# Tuning an antibody Fv against UPF0235 protein NITLEN_40402

The starting design was an antibody Fv with its heavy chain (HC) and light chain (LC) sitting across neighboring loops and strands of NITLEN_40402, a UPF0235 protein from Nitrospiraceae. All structures and binding changes here came from computer prediction, not bench measurements.

Target: MTHPIVQDTKGGAIITIQVQPKASKSECVGLHGDALKVRVAAPPIDGRANDALLAFLAAQLKVPPSTLAIQAGAVGRHKRVLCTTLHAAEVLARLGLTAAKGPVV

Starting Fv: VH: EVQLVESGGSVVQPGRALRLSCAASGITLSDSEMYWVRQAPGKGLEWLGVIRSGDGKTYYADSVKGRFTISRDNSKNTLYLQMNSLRIEDTAVYYCAKDPDFFSDGENGKEVWGQGTTVTVSS VL: QSVLTQPRSVSGSPGQSVTISCTGTSSDVGGFNFVSWYQQHPGKAPKFMIYDDDERLSGVPDRFSGSKSGNTASLIISGLQAEDEADYYCSSDIVNYILVFGGGTQLTVL

The predicted pose of the binder on its target:
Amino acid sequence: MTHPIVQDTKGGAIITIQVQPKASKSECVGLHGDALKVRVAAPPIDGRANDALLAFLAAQLKVPPSTLAIQAGAVGRHKRVLCTTLHAAEVLARLGLTAAKGPVV
Amino acid sequence: EVQLVESGGSVVQPGRALRLSCAASGITLSDSEMYWVRQAPGKGLEWLGVIRSGDGKTYYADSVKGRFTISRDNSKNTLYLQMNSLRIEDTAVYYCAKDPDFFSDGENGKEVWGQGTTVTVSS
Amino acid sequence: QSVLTQPRSVSGSPGQSVTISCTGTSSDVGGFNFVSWYQQHPGKAPKFMIYDDDERLSGVPDRFSGSKSGNTASLIISGLQAEDEADYYCSSDIVNYILVFGGGTQLTVL
Repeated sequence: MTHPIVQDTKGGAIITIQVQPKASKSECVGLHGDALKVRVAAPPIDGRANDALLAFLAAQLKVPPSTLAIQAGAVGRHKRVLCTTLHAAEVLARLGLTAAKGPVV
Repeated sequence: EVQLVESGGSVVQPGRALRLSCAASGITLSDSEMYWVRQAPGKGLEWLGVIRSGDGKTYYADSVKGRFTISRDNSKNTLYLQMNSLRIEDTAVYYCAKDPDFFSDGENGKEVWGQGTTVTVSS
Repeated sequence: QSVLTQPRSVSGSPGQSVTISCTGTSSDVGGFNFVSWYQQHPGKAPKFMIYDDDERLSGVPDRFSGSKSGNTASLIISGLQAEDEADYYCSSDIVNYILVFGGGTQLTVL
């Protein structure tokens, strides 16, 4: 089974992210397969990359950092991030993406 | 060469405490997600808990939460597992380990396991 | 928290394929979880093989593959070789840095 890249749940929206490390700056690259690809500018240290990812997403979504948490994939390249305060459509809109329709240009 | 060496395993009675150590060489522990796993005789692997790189936050399996504490001494590059209120079912080989770190280069990014240290809880 | 269910043992002949299953629930395998696979030879520490459901670590032979459908993850080993005889464990990250292992599967190569 496949999951939507951004999916509504009872607790908020879940965002599936593929993290690209060692970037010169943090940026949302776009949709890649089943995930949103995000570059992170962080030291090559797993825990700091997760912190950098959450800080970047909080800024992009204009939400308090406390509303974001790693739901799954803390040690892998794919992450499931829970946003407790936004619905999936609003997450996609704030990221400049089309909800469940593919890449935004 | 990267190594993790566990020590401190012994035979103890139920209700007692024991501290295990995991000395690291060839990596910087504060840069790694470090975890403890145990394996009871003839049984499978049981994940016990993790300490995050950087901020050192810890997370535990329900089976040991409240009894076991993971800590790290960065000046000694050593990971610890403090085990309190030991039970017969805590009898196992205890491993410290790190998974591959897909954001790190070189030796800090490699999977490493210790050789294990044996804890026996018996009356 | 939940124990992921694996068959106790599986067997196959050299050159054949086997599948090792890892079955849970929608809260520990089928939901937003990621499954990993480990290999353990007798008397040795485990070796990390597969992460993110289906990604092989560098140096793992491509005859090892992972997949997931519904509440079941699978490790598929094709072209069995004698050295593949080992115990295999799945694990899942269930929430907030918390992991759980399956019960393990003993693979025998006949």

Numbering is sequential along each chain, and residues without HC or LC belong to the target. CDR-H3 lay between the P44–G47 and G73–R77 loops, with HC F103 against V19, P21 and A49. HC R52 formed a salt bridge with D51, while LC F32 and LC F34 covered the surface around R80. Each variant was built on and compared with the reference, the best design up to that point.

## CDR-H3 and the surrounding loops

With HC F102L + LC F34Y + LC D52N, the modelled interface improved, and this became the reference. HC L102 kept the backbone hydrogen bond to R77, and LC Y34 covered the same residues as the phenylalanine. LC N52 still bonded to the R77 and H78 backbone, so that job apparently needed no charge. Nearby, LC F48 and LC Y51 gained packing on V75 and G76. No single swap could be credited.

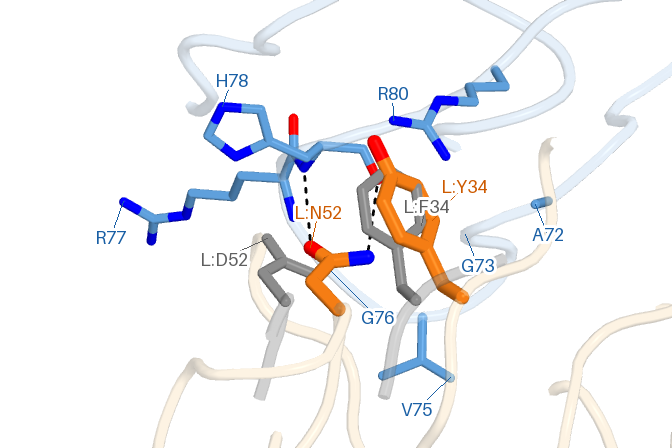
LC F34Y and LC D52N by the target's A72–H78 stretch and R80, with old side chains gray, new ones orange and target residues blue. Throughout, dashed lines are the polar contacts of just the one model drawn; some don't hold up in repeat predictions, and the text doesn't count them.

HC D101S + HC S104R + LC N52Y made the modelled interaction much weaker. The pose shifted: LC Y52 sat on P21 and P44 instead of bonding to the R77 and H78 backbone, and HC R104 lost the serine's hydrogen bond to D46. The HC D105 salt bridge to K22 also broke. Moving an acid away from D46 looked sensible electrostatically, but any benefit was hidden.

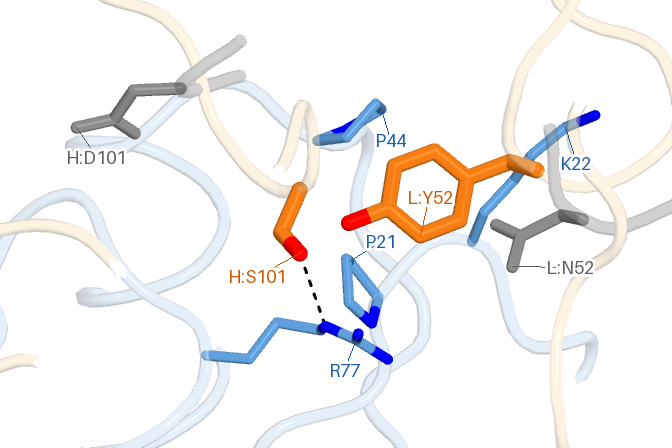
LC N52Y and HC D101S near P21, K22, P44 and R77, with the old binder laid onto the new pose.

Predicted binding was improved by HC G54K + HC D99R, and both were carried forward. HC K54 packed on R48, which the glycine had only grazed, while HC R99 stayed against V75. The long hydrocarbon stems of lysine and arginine probably suited these contacts. HC D31 and HC E33 also gained backbone hydrogen bonds with D46.

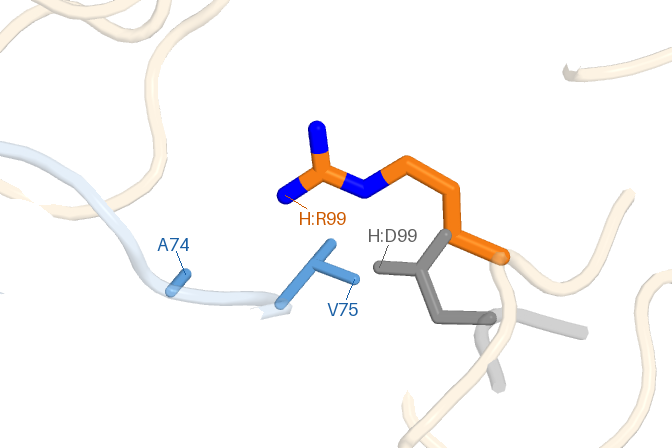
HC D99R beside A74 and V75.

The modelled interface deteriorated sharply with HC S53V + HC P100V + LC F32W. HC S53 had hydrogen-bonded to R48 and the D46 backbone, whereas valine could only pack on G47 and R48. The CDR-H1 bonds to D46 disappeared too. HC V100 pressed closer to V75 and LC W32 kept the phenylalanine's partners, making the lost hydroxyl a plausible culprit.

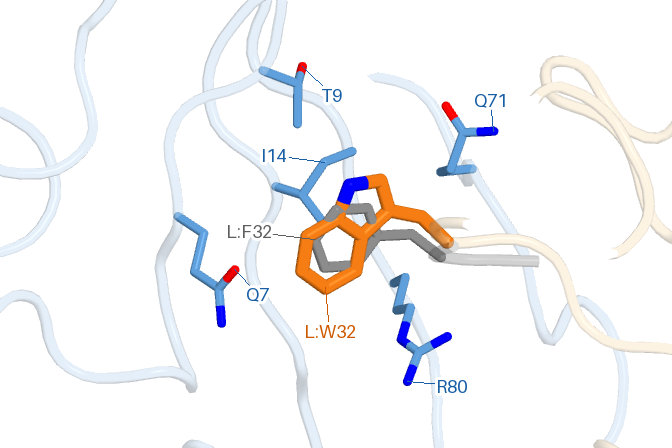
LC F32W among Q7, T9, I14, Q71 and R80.

## The A72–R80 stretch and the P44 loop

HC L102V + LC G31Y + LC Y97L was predicted to weaken binding. HC V102 still packed on V75 and added G76, and LC Y31 reached R80, which glycine had hardly met. However, LC L97 gave up the tyrosine's packing on A74, and hydrogen bonds from HC S53 to R48 and LC N33 to Q71 vanished. The losses seemingly outweighed the gains.

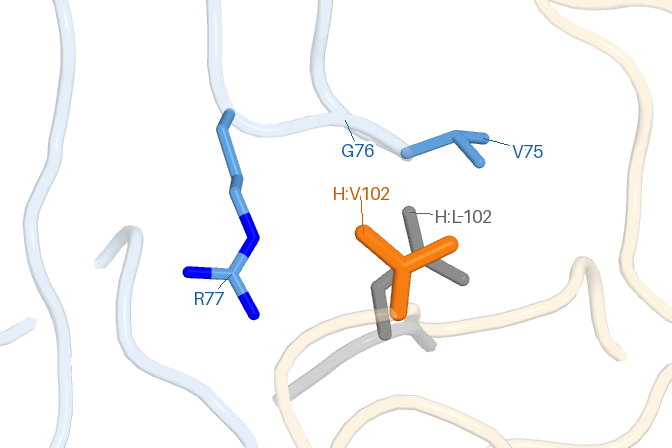
HC L102V alongside V75, G76 and R77.

Predicted binding was greatly reduced by LC Y34F + LC Y51H. In this reference LC Y34 hydrogen-bonded to H78; phenylalanine kept the packing but lacked the hydroxyl. The smaller LC H51 held V75 but let go of G76, and heavy-chain contacts with D46 also loosened. Either tyrosine may have mattered.

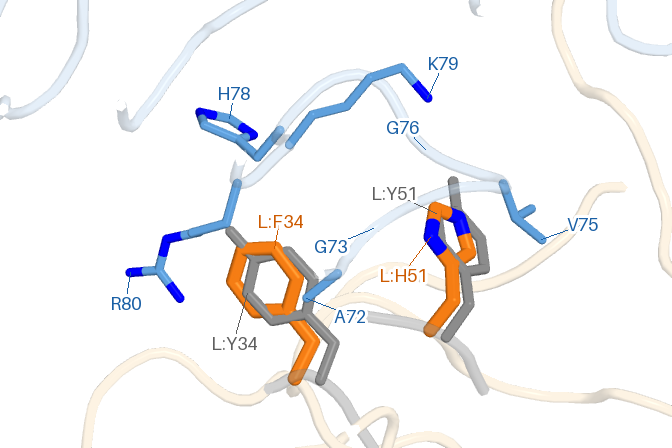
LC Y34F and LC Y51H near A72, G73, V75, G76 and H78–R80.

The modelled interaction got stronger with HC S104L + LC I98R, giving a new reference. HC L104 traded the serine's hydrogen bond to the D46 backbone for packing on P44 as well as I45, a nonpolar patch well suited to leucine. LC 98 made no lasting target contact before or after. That made the leucine the likelier contributor, though it was never tested alone.

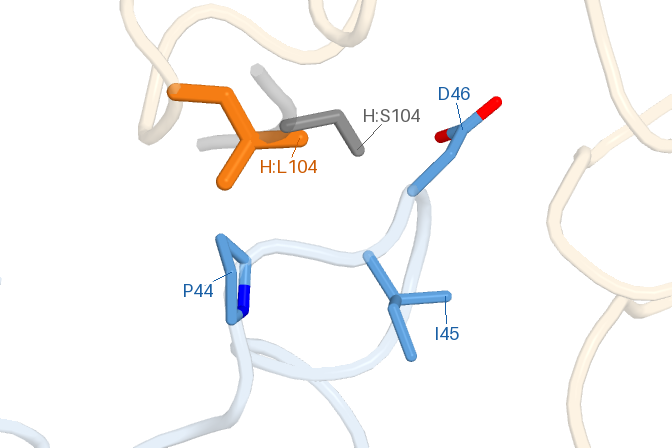
HC S104L beside P44, I45 and D46.

## Around D51 and the V19–A49 patch

HC R52T + HC N108K was predicted to impair binding severely. HC R52 had both paired with D51 and hydrogen-bonded to the G47 backbone; the short, neutral threonine did neither. HC 108 lost only a faint touch on P44 and D46, so removing the arginine probably cost more. A new salt bridge from HC D31 to R48 did not compensate.

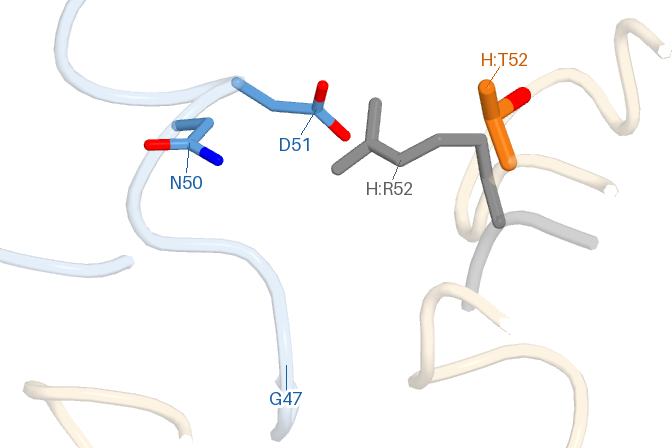
HC R52T near G47, N50 and D51.

For HC F103I + HC N108D + LC N33Y, the modelled interface deteriorated badly. HC F103 had spanned V19, Q20, P21, V40 and A49, but isoleucine packed only on P21 and A49, suggesting that this largely hydrophobic patch needed a broad ring. HC D108 made no stable contact, while LC Y33 preserved a hydrogen bond to Q71.

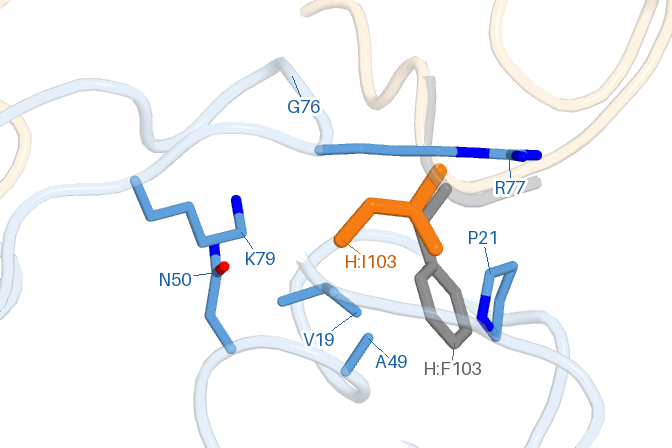
HC F103I with V19, P21, A49, N50, G76, R77 and K79.

Predicted binding was reduced by HC E33P + HC N108S. HC E33 had packed on D46 and G47 and hydrogen-bonded to D46 through its backbone. Proline, which has no backbone NH and restricts loop shape, merely brushed G47. HC R52 also lost G47 and D51, while HC S108 stayed as peripheral as the asparagine.

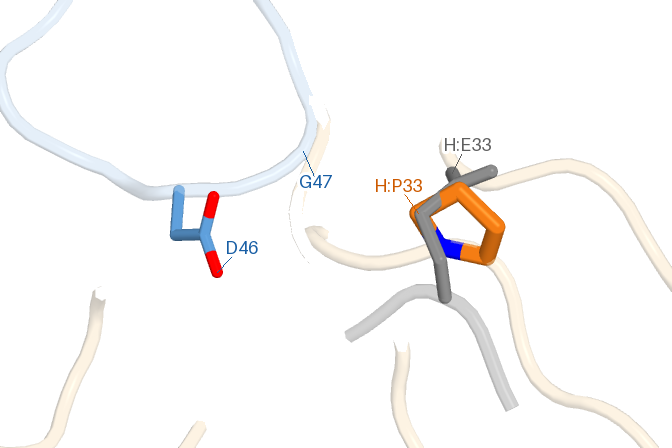
HC E33P next to D46 and G47.

The modelled interaction became far weaker with HC P100A + HC L102Y + LC F32W. HC A100 still touched V75, but HC Y102 reached out to A49, N50 and K79, giving up the leucine's backbone bonds to V75 and R77. LC W32 lost T9, and CDR-H1 loosened from D46 and G47. The tyrosine may have pulled CDR-H3 out of place, although the other swaps could have contributed.

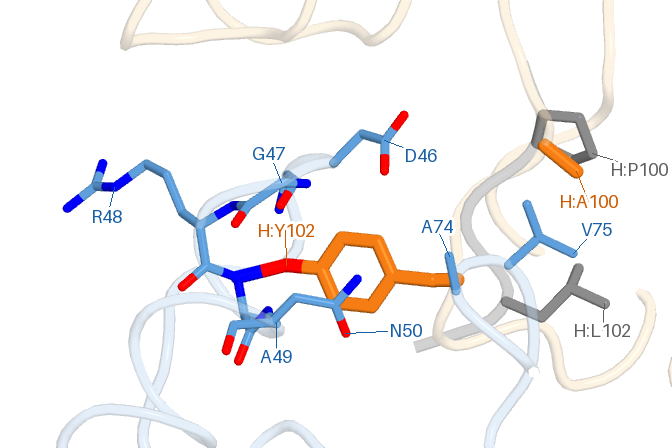
HC L102Y and HC P100A near I45–N50, A74 and V75, with the old binder laid onto the new pose.

## CDR-H1 and the light-chain contacts

HC S32L + LC Y97F was predicted to weaken binding substantially. LC F97 packed on N50, I70 and A74 just as tyrosine had, so its contacts did not explain the drop. HC L32 lost the serine's slight contact with D46, and its neighbors lost packing on I45, D46 and G47. The extra bulk may have disturbed CDR-H1.

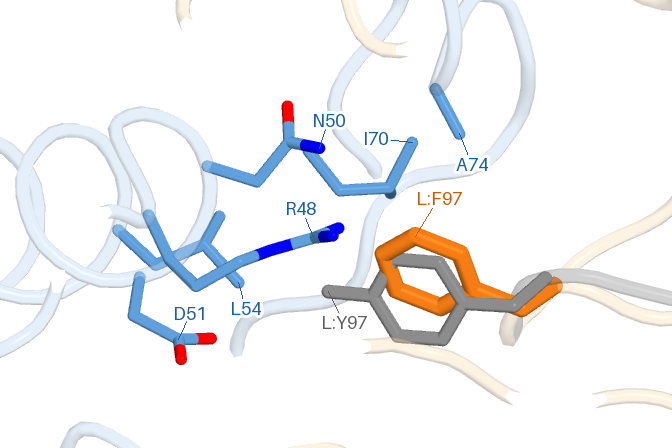
LC Y97F among R48, N50, D51, L54, I70 and A74.

With HC R99H + LC N52L, predicted binding was drastically reduced, and no reliable pose emerged. HC R99 had rested on V75, and LC N52 had hydrogen-bonded to the H78 backbone, which a leucine side chain cannot do. The uncertain structure left the cause unresolved.

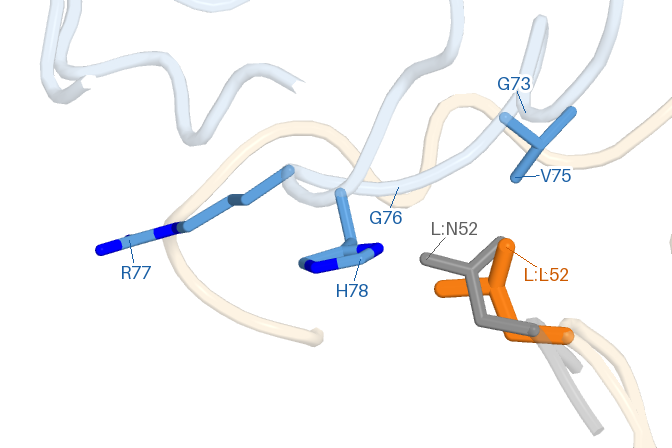
LC N52L by the G73–H78 stretch.

HC D31H + HC F103I + LC Y34V was predicted to impair binding heavily, again leaving the pose uncertain. HC D31 had held I45 and D46, HC F103 the V19–A49 patch, and LC Y34 the surface from A72 to R80. Shrinking both aromatics probably removed too much packing, but the new contacts could not be trusted.

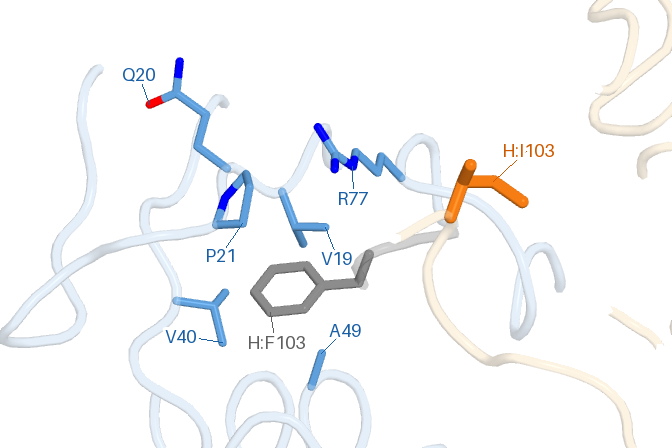
HC F103I near V19–P21, V40, A49 and R77, with the variant laid onto the earlier design's pose.

The modelled interface deteriorated with HC E33N + LC N33R. LC R33 still hydrogen-bonded to Q71, now at its backbone. HC N33 lost the glutamate's hold on D46 and only skimmed G47. Unlike proline, asparagine has a backbone NH, so the glutamate side chain itself may have helped seat this loop.

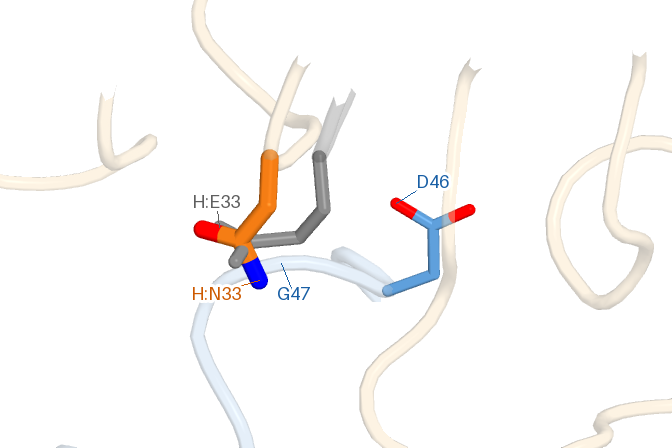
HC E33N beside D46 and G47.

## The whole interface

The best design combined HC G54K + HC D99R + HC F102L + HC S104L + LC F34Y + LC D52N + LC I98R. Its predicted binding was greatly improved over the start, and its interface was modelled with confidence.

Final Fv: VH: EVQLVESGGSVVQPGRALRLSCAASGITLSDSEMYWVRQAPGKGLEWLGVIRSKDGKTYYADSVKGRFTISRDNSKNTLYLQMNSLRIEDTAVYYCAKRPDLFLDGENGKEVWGQGTTVTVSS VL: QSVLTQPRSVSGSPGQSVTISCTGTSSDVGGFNYVSWYQQHPGKAPKFMIYNDDERLSGVPDRFSGSKSGNTASLIISGLQAEDEADYYCSSDIVNYRLVFGGGTQLTVL

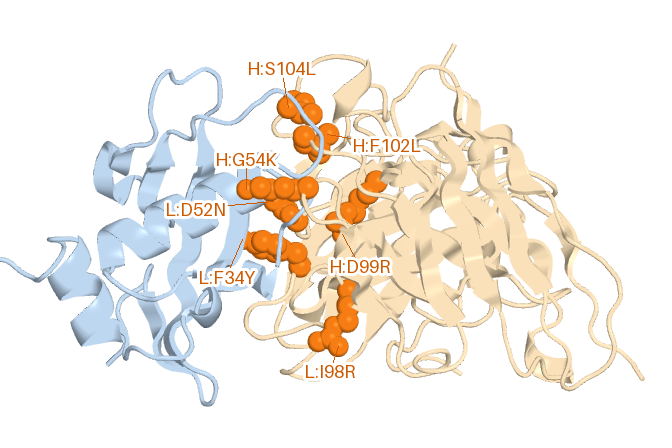
The final complex, with the target pale blue, the binder pale orange and side chains changed from the start as orange spheres.

Because swaps came in groups, preferences at single positions remained inferences. The predictions favored a CDR-H3 with leucine at HC 102 along V75, phenylalanine at HC 103 across the V19–A49 patch, and leucine at HC 104 on P44 and I45. Around D46–D51, they favored glutamate at HC 33, arginine at HC 52 and a small hydroxyl at HC 53, with long basic side chains at HC 54 and HC 99 against R48 and V75. On the light chain, they favored phenylalanine at LC 32, tyrosines at LC 34, LC 51 and LC 97, and a small polar residue at LC 52 for the H78 backbone.

They argued against shrinking the aromatic anchors, adding bulk at HC 32 or LC 32, and putting tyrosine at HC 102 or a large or greasy residue at LC 52. Variants that loosened CDR-H1 from D46 repeatedly fared worse in the models, even when their swaps lay elsewhere.